Client: The target is a polyhydroxyalkanoic acid system protein from Pseudomonadota: MATIPFDVPHSLGRDEARARIQAGLPKLAEHIPGGGTVSDHWTGTDALTLTIIAMGQSVEAKMDIEDTRIAGTVKVPMMLSMMSGPIADFVKTSAEKMLAKPAA

The starting antibody Fv is: VH: EVQLVESGGGLVQPGGSLRLSCAASGFTFSDYNMNWVRQAPGKGLEWVSYIFLDGSDIYYADSVKGRFTISRDNAKNSLYLQMNSLRAEDTAVYYCARFRLTIDDDFEFVKDAYWGQGTLVTVSS VL: DIVMTQSPLSLPVTPGEPASISCRSSQSLVYLFGLTYLDWYLQKPGQSPQLLIYLVSNRASGVPDRFSGSGSGTDFTLKISRVEAEDVGVYYCMQLVTLPTFGQGTRLEIK

A model of the two together, with the target as the first chain:
Amino acid sequence: MATIPFDVPHSLGRDEARARIQAGLPKLAEHIPGGGTVSDHWTGTDALTLTIIAMGQSVEAKMDIEDTRIAGTVKVPMMLSMMSGPIADFVKTSAEKMLAKPAA
Amino acid sequence: EVQLVESGGGLVQPGGSLRLSCAASGFTFSDYNMNWVRQAPGKGLEWVSYIFLDGSDIYYADSVKGRFTISRDNAKNSLYLQMNSLRAEDTAVYYCARFRLTIDDDFEFVKDAYWGQGTLVTVSS
Amino acid sequence: DIVMTQSPLSLPVTPGEPASISCRSSQSLVYLFGLTYLDWYLQKPGQSPQLLIYLVSNRASGVPDRFSGSGSGTDFTLKISRVEAEDVGVYYCMQLVTLPTFGQGTRLEIK
Repeated sequence: MATIPFDVPHSLGRDEARARIQAGLPKLAEHIPGGGTVSDHWTGTDALTLTIIAMGQSVEAKMDIEDTRIAGTVKVPMMLSMMSGPIADFVKTSAEKMLAKPAA
Repeated sequence: EVQLVESGGGLVQPGGSLRLSCAASGFTFSDYNMNWVRQAPGKGLEWVSYIFLDGSDIYYADSVKGRFTISRDNAKNSLYLQMNSLRAEDTAVYYCARFRLTIDDDFEFVKDAYWGQGTLVTVSS
Repeated sequence: DIVMTQSPLSLPVTPGEPASISCRSSQSLVYLFGLTYLDWYLQKPGQSPQLLIYLVSNRASGVPDRFSGSGSGTDFTLKISRVEAEDVGVYYCMQLVTLPTFGQGTRLEIK
């Protein structure tokens, strides 16, 4: 697995950041270029794992929600290492957009 | 301001060795996958080798497997190609190249590519 | 290995005329995200290659709109609506579904 770290800074505090991420998850699959599915699994209060399936390929994103940032990694099959950039960018940009929008 | 500068080319006898270097500047080198591409005189482009941003994933063209070794030193912003058991058909200009596909804030795909000016390797008796 | 085949290999053209270059792949270039991973590069005389078109039809930064790309699956075309003297060089298609491979090149020349 090729692993790409990413970091999304914020000033919301952990609880607000978590609430915004949780509110944004239902819409995440709508933004997958070319279509796909997303399943989410909270592995801890502030730890989230996303499984993204597109074109028969499975990508895993892990996020730790901290008081001043979301720290995360994206894991892709080694044959997709040349494509790891767009995959990591999708996860990072999605998190940024979720954090920018107040929870409902 | 992205710059890639190759060096280390020259004249070498068949069976000899050379080490090519590519000095990178104007970007965070450790965030990028890197490639070597070569072009024999009067011929087309041929991809040679690829290395992942942390060095953990490496591929070679069949024509160079077992003879060439790609490596990188992220602390020195440098890419290398160790070429052993050189043959006349390895004569080429060797380019280091940075290919990058990204997604912008609107989920639109954007690509750039940067190539150095190349360094000539001549393998001749 | 995906083989990329260009035609023509030599393309003499009068300035102001349109030009068209064909590229065919030995297998589909549709891959991750439902995208088609076909790029075009231009190598002007004495220069390094430069990215011209990516993902079939997107112009790279600074590329004039007289360049356009089209195609799907295995058949692709680069078009220049009105050739200018600065367009002289060798045009390569490249795939990035597997390890990169290039077409043989199409040399565009004036007359």

What is the site like?

Consultant: It is largely hydrophobic, spanning the target's Met78–Met83 loop, the following helix with Pro86, Ile87 and Phe90, and nearby Pro33. Antibody residues are marked HC or LC for heavy or light chain and numbered sequentially along each; unmarked residues are the target's. All structures and binding effects here are computed, not measured.

Client: What does the trial of HC Leu101→His give?

Consultant: It is predicted to be severely damaging. The leucine rests against Pro86, whereas the variant has no reliable pose. A polar ring may suit that nonpolar surface poorly.

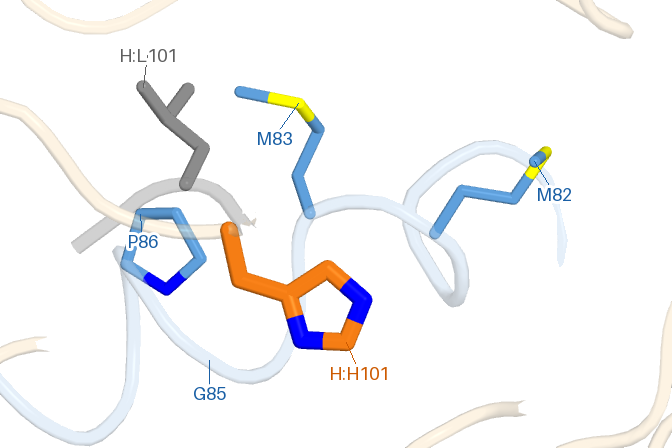
HC Leu101→His (old side chain gray, new orange) is shown with target Met82, Met83 and Pro86 (blue). Only one of the repeated predictions is pictured each time, with dashes for its possible hydrogen bonds; a bond that most other predictions lack is treated as absent in the text.

Client: What about HC Phe52→Ala, HC Ser56→Val and LC Tyr31→Asp?

Consultant: Together they are predicted to be very damaging. In the baseline, HC Phe52 covers Ala2, Ile4 and Ser81, HC Ser56 grazes Met78, and LC Tyr31 meets Leu80. Losing two aromatics may explain why no convincing pose emerges.

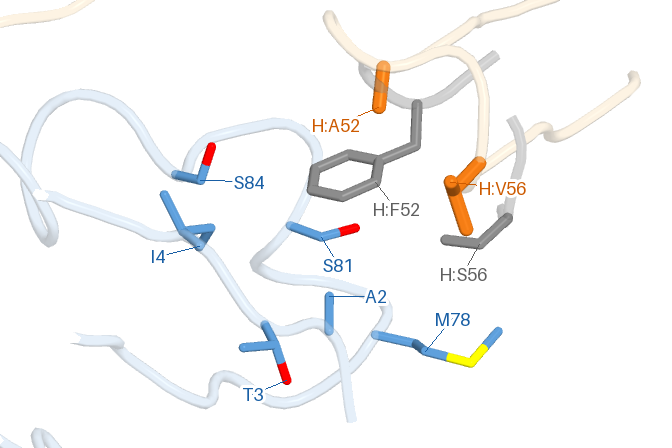
HC Phe52→Ala and HC Ser56→Val appear with target Ala2, Ile4, Met78 and Ser81.

Client: And LC Leu96→Ser?

Consultant: This swap is predicted to be advantageous and enters the baseline. Leucine only brushes Met82 and Met83, and serine makes no lasting contact. The contacts don't explain the gain, though a smaller residue might ease crowding.

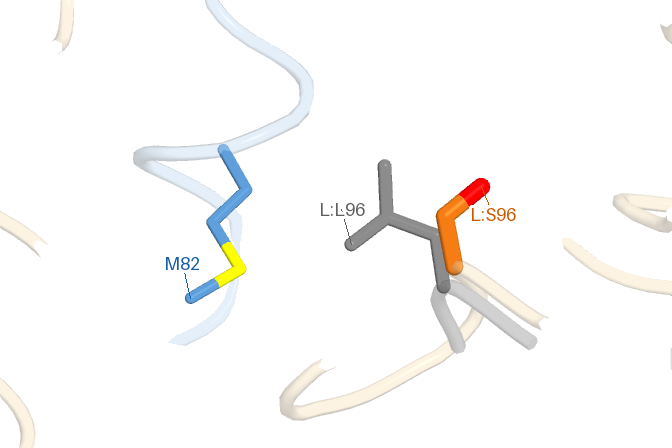
LC Leu96→Ser is shown beside target Met82.

Client: How do LC Tyr37→Arg and LC Leu99→His fare?

Consultant: The pair is predicted to be damaging. The pose changes, and arginine loses the tyrosine's contact with Met83, while histidine meets Met82 as leucine does. These methionines may prefer less polar neighbors.

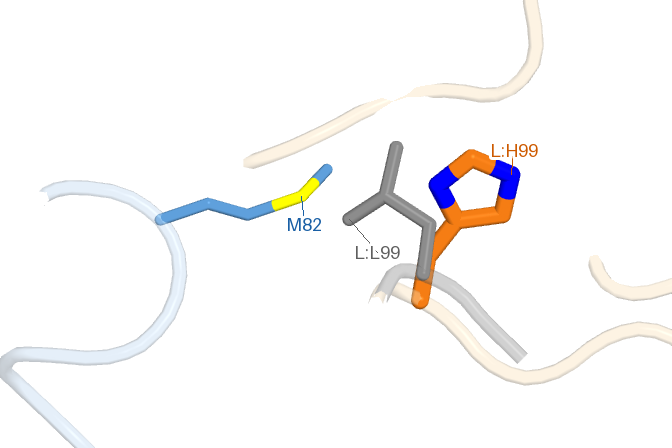
LC Leu99→His appears with target Met82, the old binder laid onto the new pose.

Client: What happens with LC Leu32→Gln?

Consultant: It is predicted to be highly damaging. Leucine lies against Met83 and Ile87; glutamine keeps Met83 but trades Ile87 for Leu80. Ser81 also loses a hydrogen bond from HC Tyr50 and packing from HC Asp57. An amide is probably a poor cover for this greasy patch.

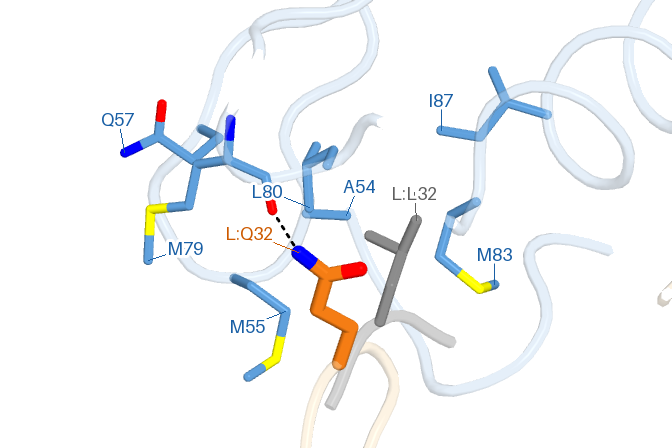
LC Leu32→Gln is drawn with target Leu80, Met83 and Ile87.

Client: And HC Thr102→Ile, HC Phe109→Thr and LC Tyr37→Arg?

Consultant: That combination is predicted to be severely damaging, with no dependable pose. In the baseline, HC Thr102 skims Asp89, HC Phe109 sits on Pro33 and Pro86, and LC Tyr37 meets Met83. Lost aromatic packing is a plausible cause, but no swap is isolated.

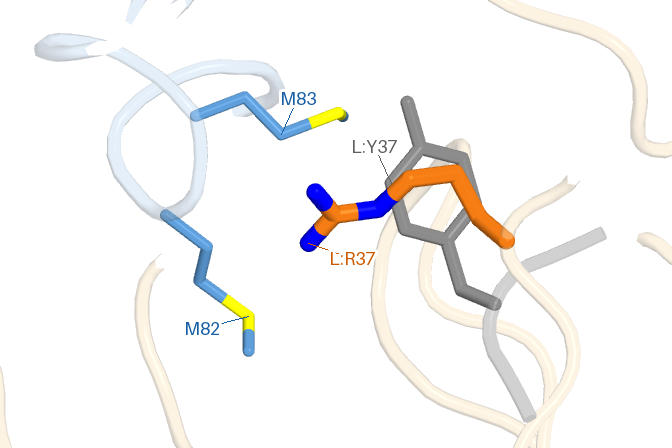
LC Tyr37→Arg appears beside target Met82 and Met83.

Client: What of HC Tyr59→Phe with HC Leu101→Pro?

Consultant: These are predicted to be very damaging. The tyrosine lightly touches the Met78 loop and the leucine contacts Pro86, but the variant cannot be placed with confidence. Proline may distort CDR-H3, although the missing hydroxyl could also matter.

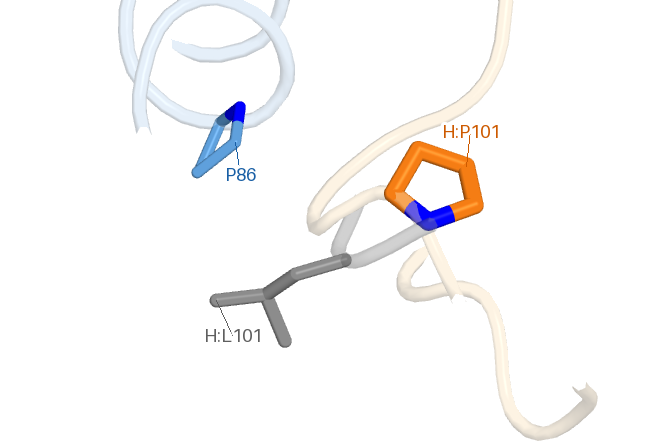
HC Leu101→Pro appears with target Pro86, the variant laid onto the earlier pose.

Client: How does LC Leu32→Arg compare with the baseline?

Consultant: Arginine is predicted to be strongly damaging. It contacts Leu80 instead of Met83 and Ile87. HC Leu101 gains Met83, but LC Tyr31 leaves Leu80 and HC Ile103 loses its backbone hydrogen bond to Asp89. As with glutamine, this suggests the position needs a hydrophobic side chain reaching Ile87.

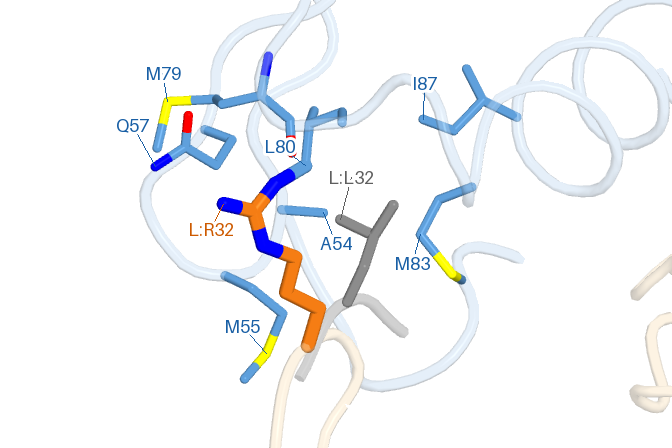
LC Leu32→Arg is shown with target Leu80, Met83 and Ile87.

Client: And HC Tyr50→His with LC Val97→Leu?

Consultant: They are predicted to be damaging. Histidine keeps Met82 but drops the tyrosine's hydrogen bonds to Ser81, perhaps for lack of reach, and HC Asp57 releases Ser81 too. The new leucine grazes Met79 and Met83, HC Tyr59 gains Met78 and LC Tyr31 gains Gln57, apparently without compensating.

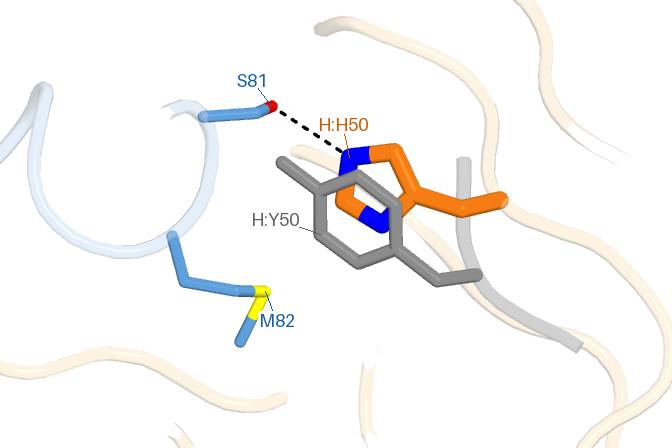
HC Tyr50→His is drawn beside target Ser81 and Met82.

Client: What comes of HC Phe109→Tyr and LC Val30→Trp?

Consultant: This trial is predicted to be damaging. Tyrosine retains Pro33 and Pro86, tryptophan reaches Met55 where valine has no stable partner, and LC Leu32 adds Leu80. The contacts leave the decline unexplained.

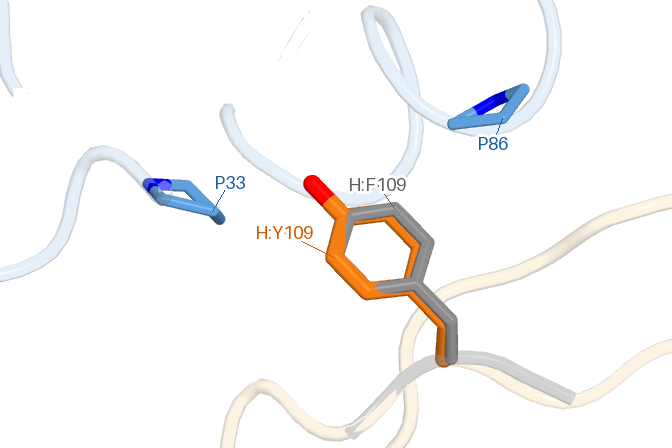
HC Phe109→Tyr appears with target Pro33 and Pro86.

Client: And LC Phe33→Gln?

Consultant: Glutamine here is predicted to be damaging. The ring spans target Pro33, Pro86 and Ile87, while the amide holds nothing steadily. Contacts form elsewhere with Pro33, Met55 and Gly56, but LC Leu32 leaves Met83 and Ile87, and HC Phe52 leaves Ser84. The ring probably anchors its loop against the helix.

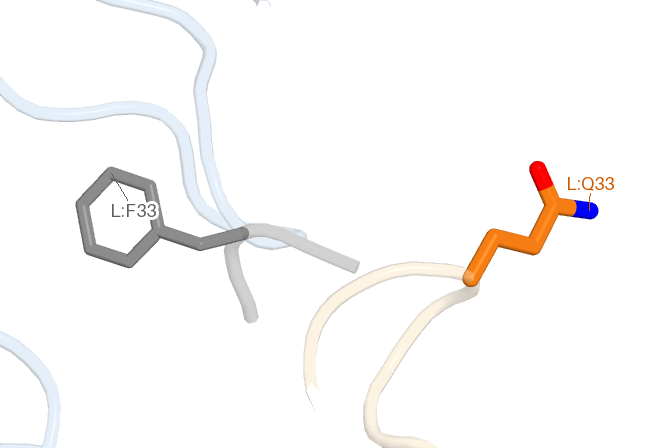
LC Phe33→Gln is shown with the old binder laid onto the new pose and no target residue close enough to draw.

Client: What about LC Tyr31→Leu plus LC Ser96→Met?

Consultant: Jointly they are predicted to be damaging. The tyrosine's packing against Leu80 dwindles to light touches on Met55 and Leu80. Methionine gains Met82, which serine doesn't hold, but HC Phe52 loses Ser84 and HC Asp57 stops packing against Ser81. Either the lost ring or the added bulk could be responsible.

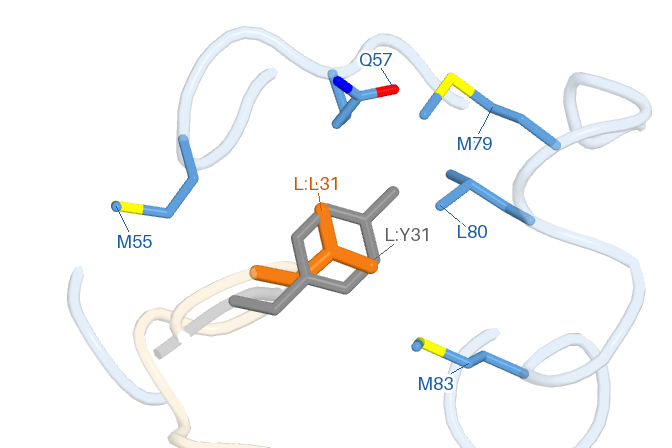
LC Tyr31→Leu appears with target Met55, Gln57 and Leu80.

Client: How about HC Leu101→Phe, HC Thr102→Val and HC Ile103→Met?

Consultant: The trio is predicted to be advantageous and joins the baseline. Phenylalanine keeps Pro86 and adds Met83, while valine brushes Pro86 as well as Asp89. Methionine retains Pro86, Phe90 and the backbone bond to Asp89, and adds packing against Pro33 and Asp89.

Elsewhere, HC Tyr59 bonds to the Met79 backbone and LC Leu32 gains Ala54, though HC Phe107 loses His31. Broader hydrophobic coverage likely helps, but no single swap can take the credit.

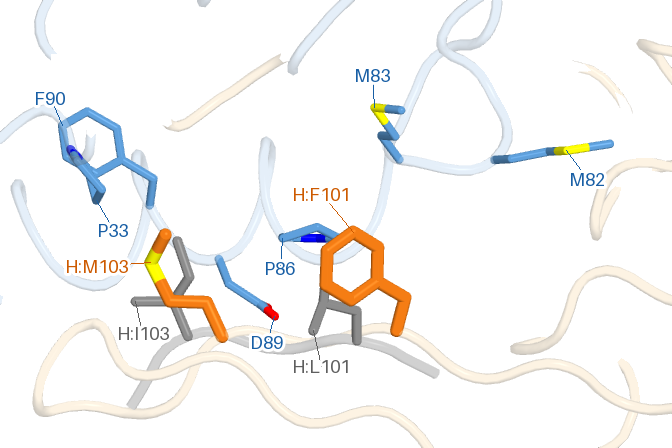
HC Leu101→Phe and HC Ile103→Met are drawn with target Pro33, Met83, Pro86, Asp89 and Phe90.

Client: And LC Ser96→Gly?

Consultant: It is predicted to be tolerated, with essentially no change, so the baseline keeps serine. Both residues just skim Met83, suggesting that the hydroxyl contributes little.

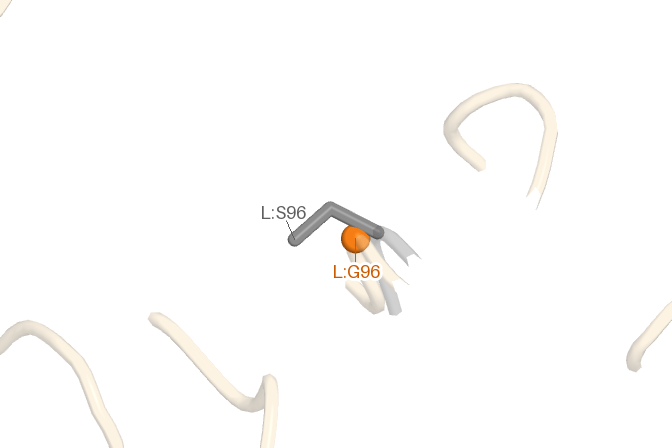
LC Ser96→Gly is shown with no target residue close enough to draw.

Client: What do HC Asp105→Lys and LC Leu32→Phe do?

Consultant: They are predicted to be advantageous, and both carry forward. The aspartate makes a backbone hydrogen bond to Lys97 but sits near the likewise negative Glu96; lysine forms a salt bridge with Glu96 instead. Phenylalanine keeps Ala54 and Ile87 and exchanges Met83 for Leu80.

HC Asp57 gains Ala2, while HC Phe52 loses Ser81 and HC Tyr59 its bond to Met79. Matched charge, the larger nonpolar side chain or both may account for the gain.

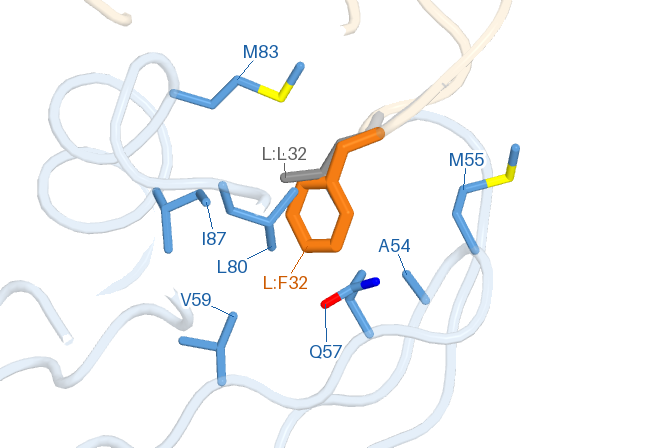
LC Leu32→Phe appears with target Ala54, Leu80, Met83 and Ile87.

Client: And HC Phe52→Leu, HC Phe101→Met and LC Gly34→Ser?

Consultant: This set is predicted to be damaging. Leucine keeps Ala2 but misses Ile4 and Ser84, methionine preserves Met83 and Pro86, and serine turns a light touch on target Gly34 into packing and a hydrogen bond. HC Phe107 regains His31, Met83 passes from LC Tyr31 to LC Phe33, and HC Tyr50 loses packing and a hydrogen bond at Ser81. The losses around Ile4 and Ser81 may outweigh the additions.

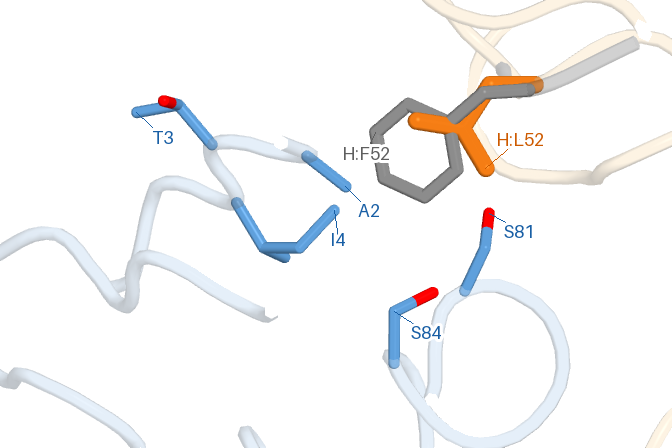
HC Phe52→Leu is shown with target Ala2, Ile4, Ser81 and Ser84.

Client: Which design is best overall?

Consultant: The one carrying HC Phe101, HC Val102, HC Met103, HC Lys105, LC Phe32 and LC Ser96. It is predicted to be far better than the start, with a confidently modelled interface: VH: EVQLVESGGGLVQPGGSLRLSCAASGFTFSDYNMNWVRQAPGKGLEWVSYIFLDGSDIYYADSVKGRFTISRDNAKNSLYLQMNSLRAEDTAVYYCARFRFVMDKDFEFVKDAYWGQGTLVTVSS VL: DIVMTQSPLSLPVTPGEPASISCRSSQSLVYFFGLTYLDWYLQKPGQSPQLLIYLVSNRASGVPDRFSGSGSGTDFTLKISRVEAEDVGVYYCMQSVTLPTFGQGTRLEIK

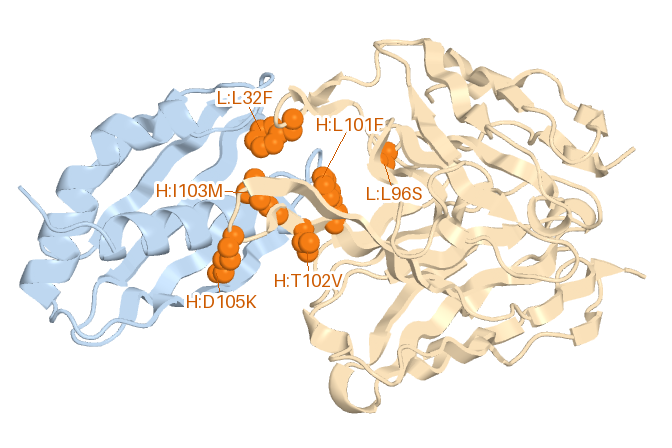
The final complex shows the target in pale blue, the binder in pale orange and side chains differing from the start as orange spheres.

Client: So what does this target want from a binder?

Consultant: The predictions favor broad hydrophobic cover over Pro33 and the helix, supplied by HC Phe101, HC Met103, HC Phe107, HC Phe109, LC Phe32 and LC Phe33. Around the methionine-rich loop they favor aromatics: HC Tyr50 hydrogen bonding to Ser81, LC Tyr31 on Leu80 and LC Tyr37 on Met83, with HC Phe52 reaching Ala2 and Ile4. They also favor a small residue at LC position 96 and possibly a positive charge at HC position 105, facing Glu96.

The clearest things to avoid, judging from single swaps, are polar or charged replacements at LC position 32 and polar ones at LC position 33 and HC position 101. Shrinking the other interface aromatics or putting proline at HC position 101 also looks unfavorable, though that evidence comes from combined swaps.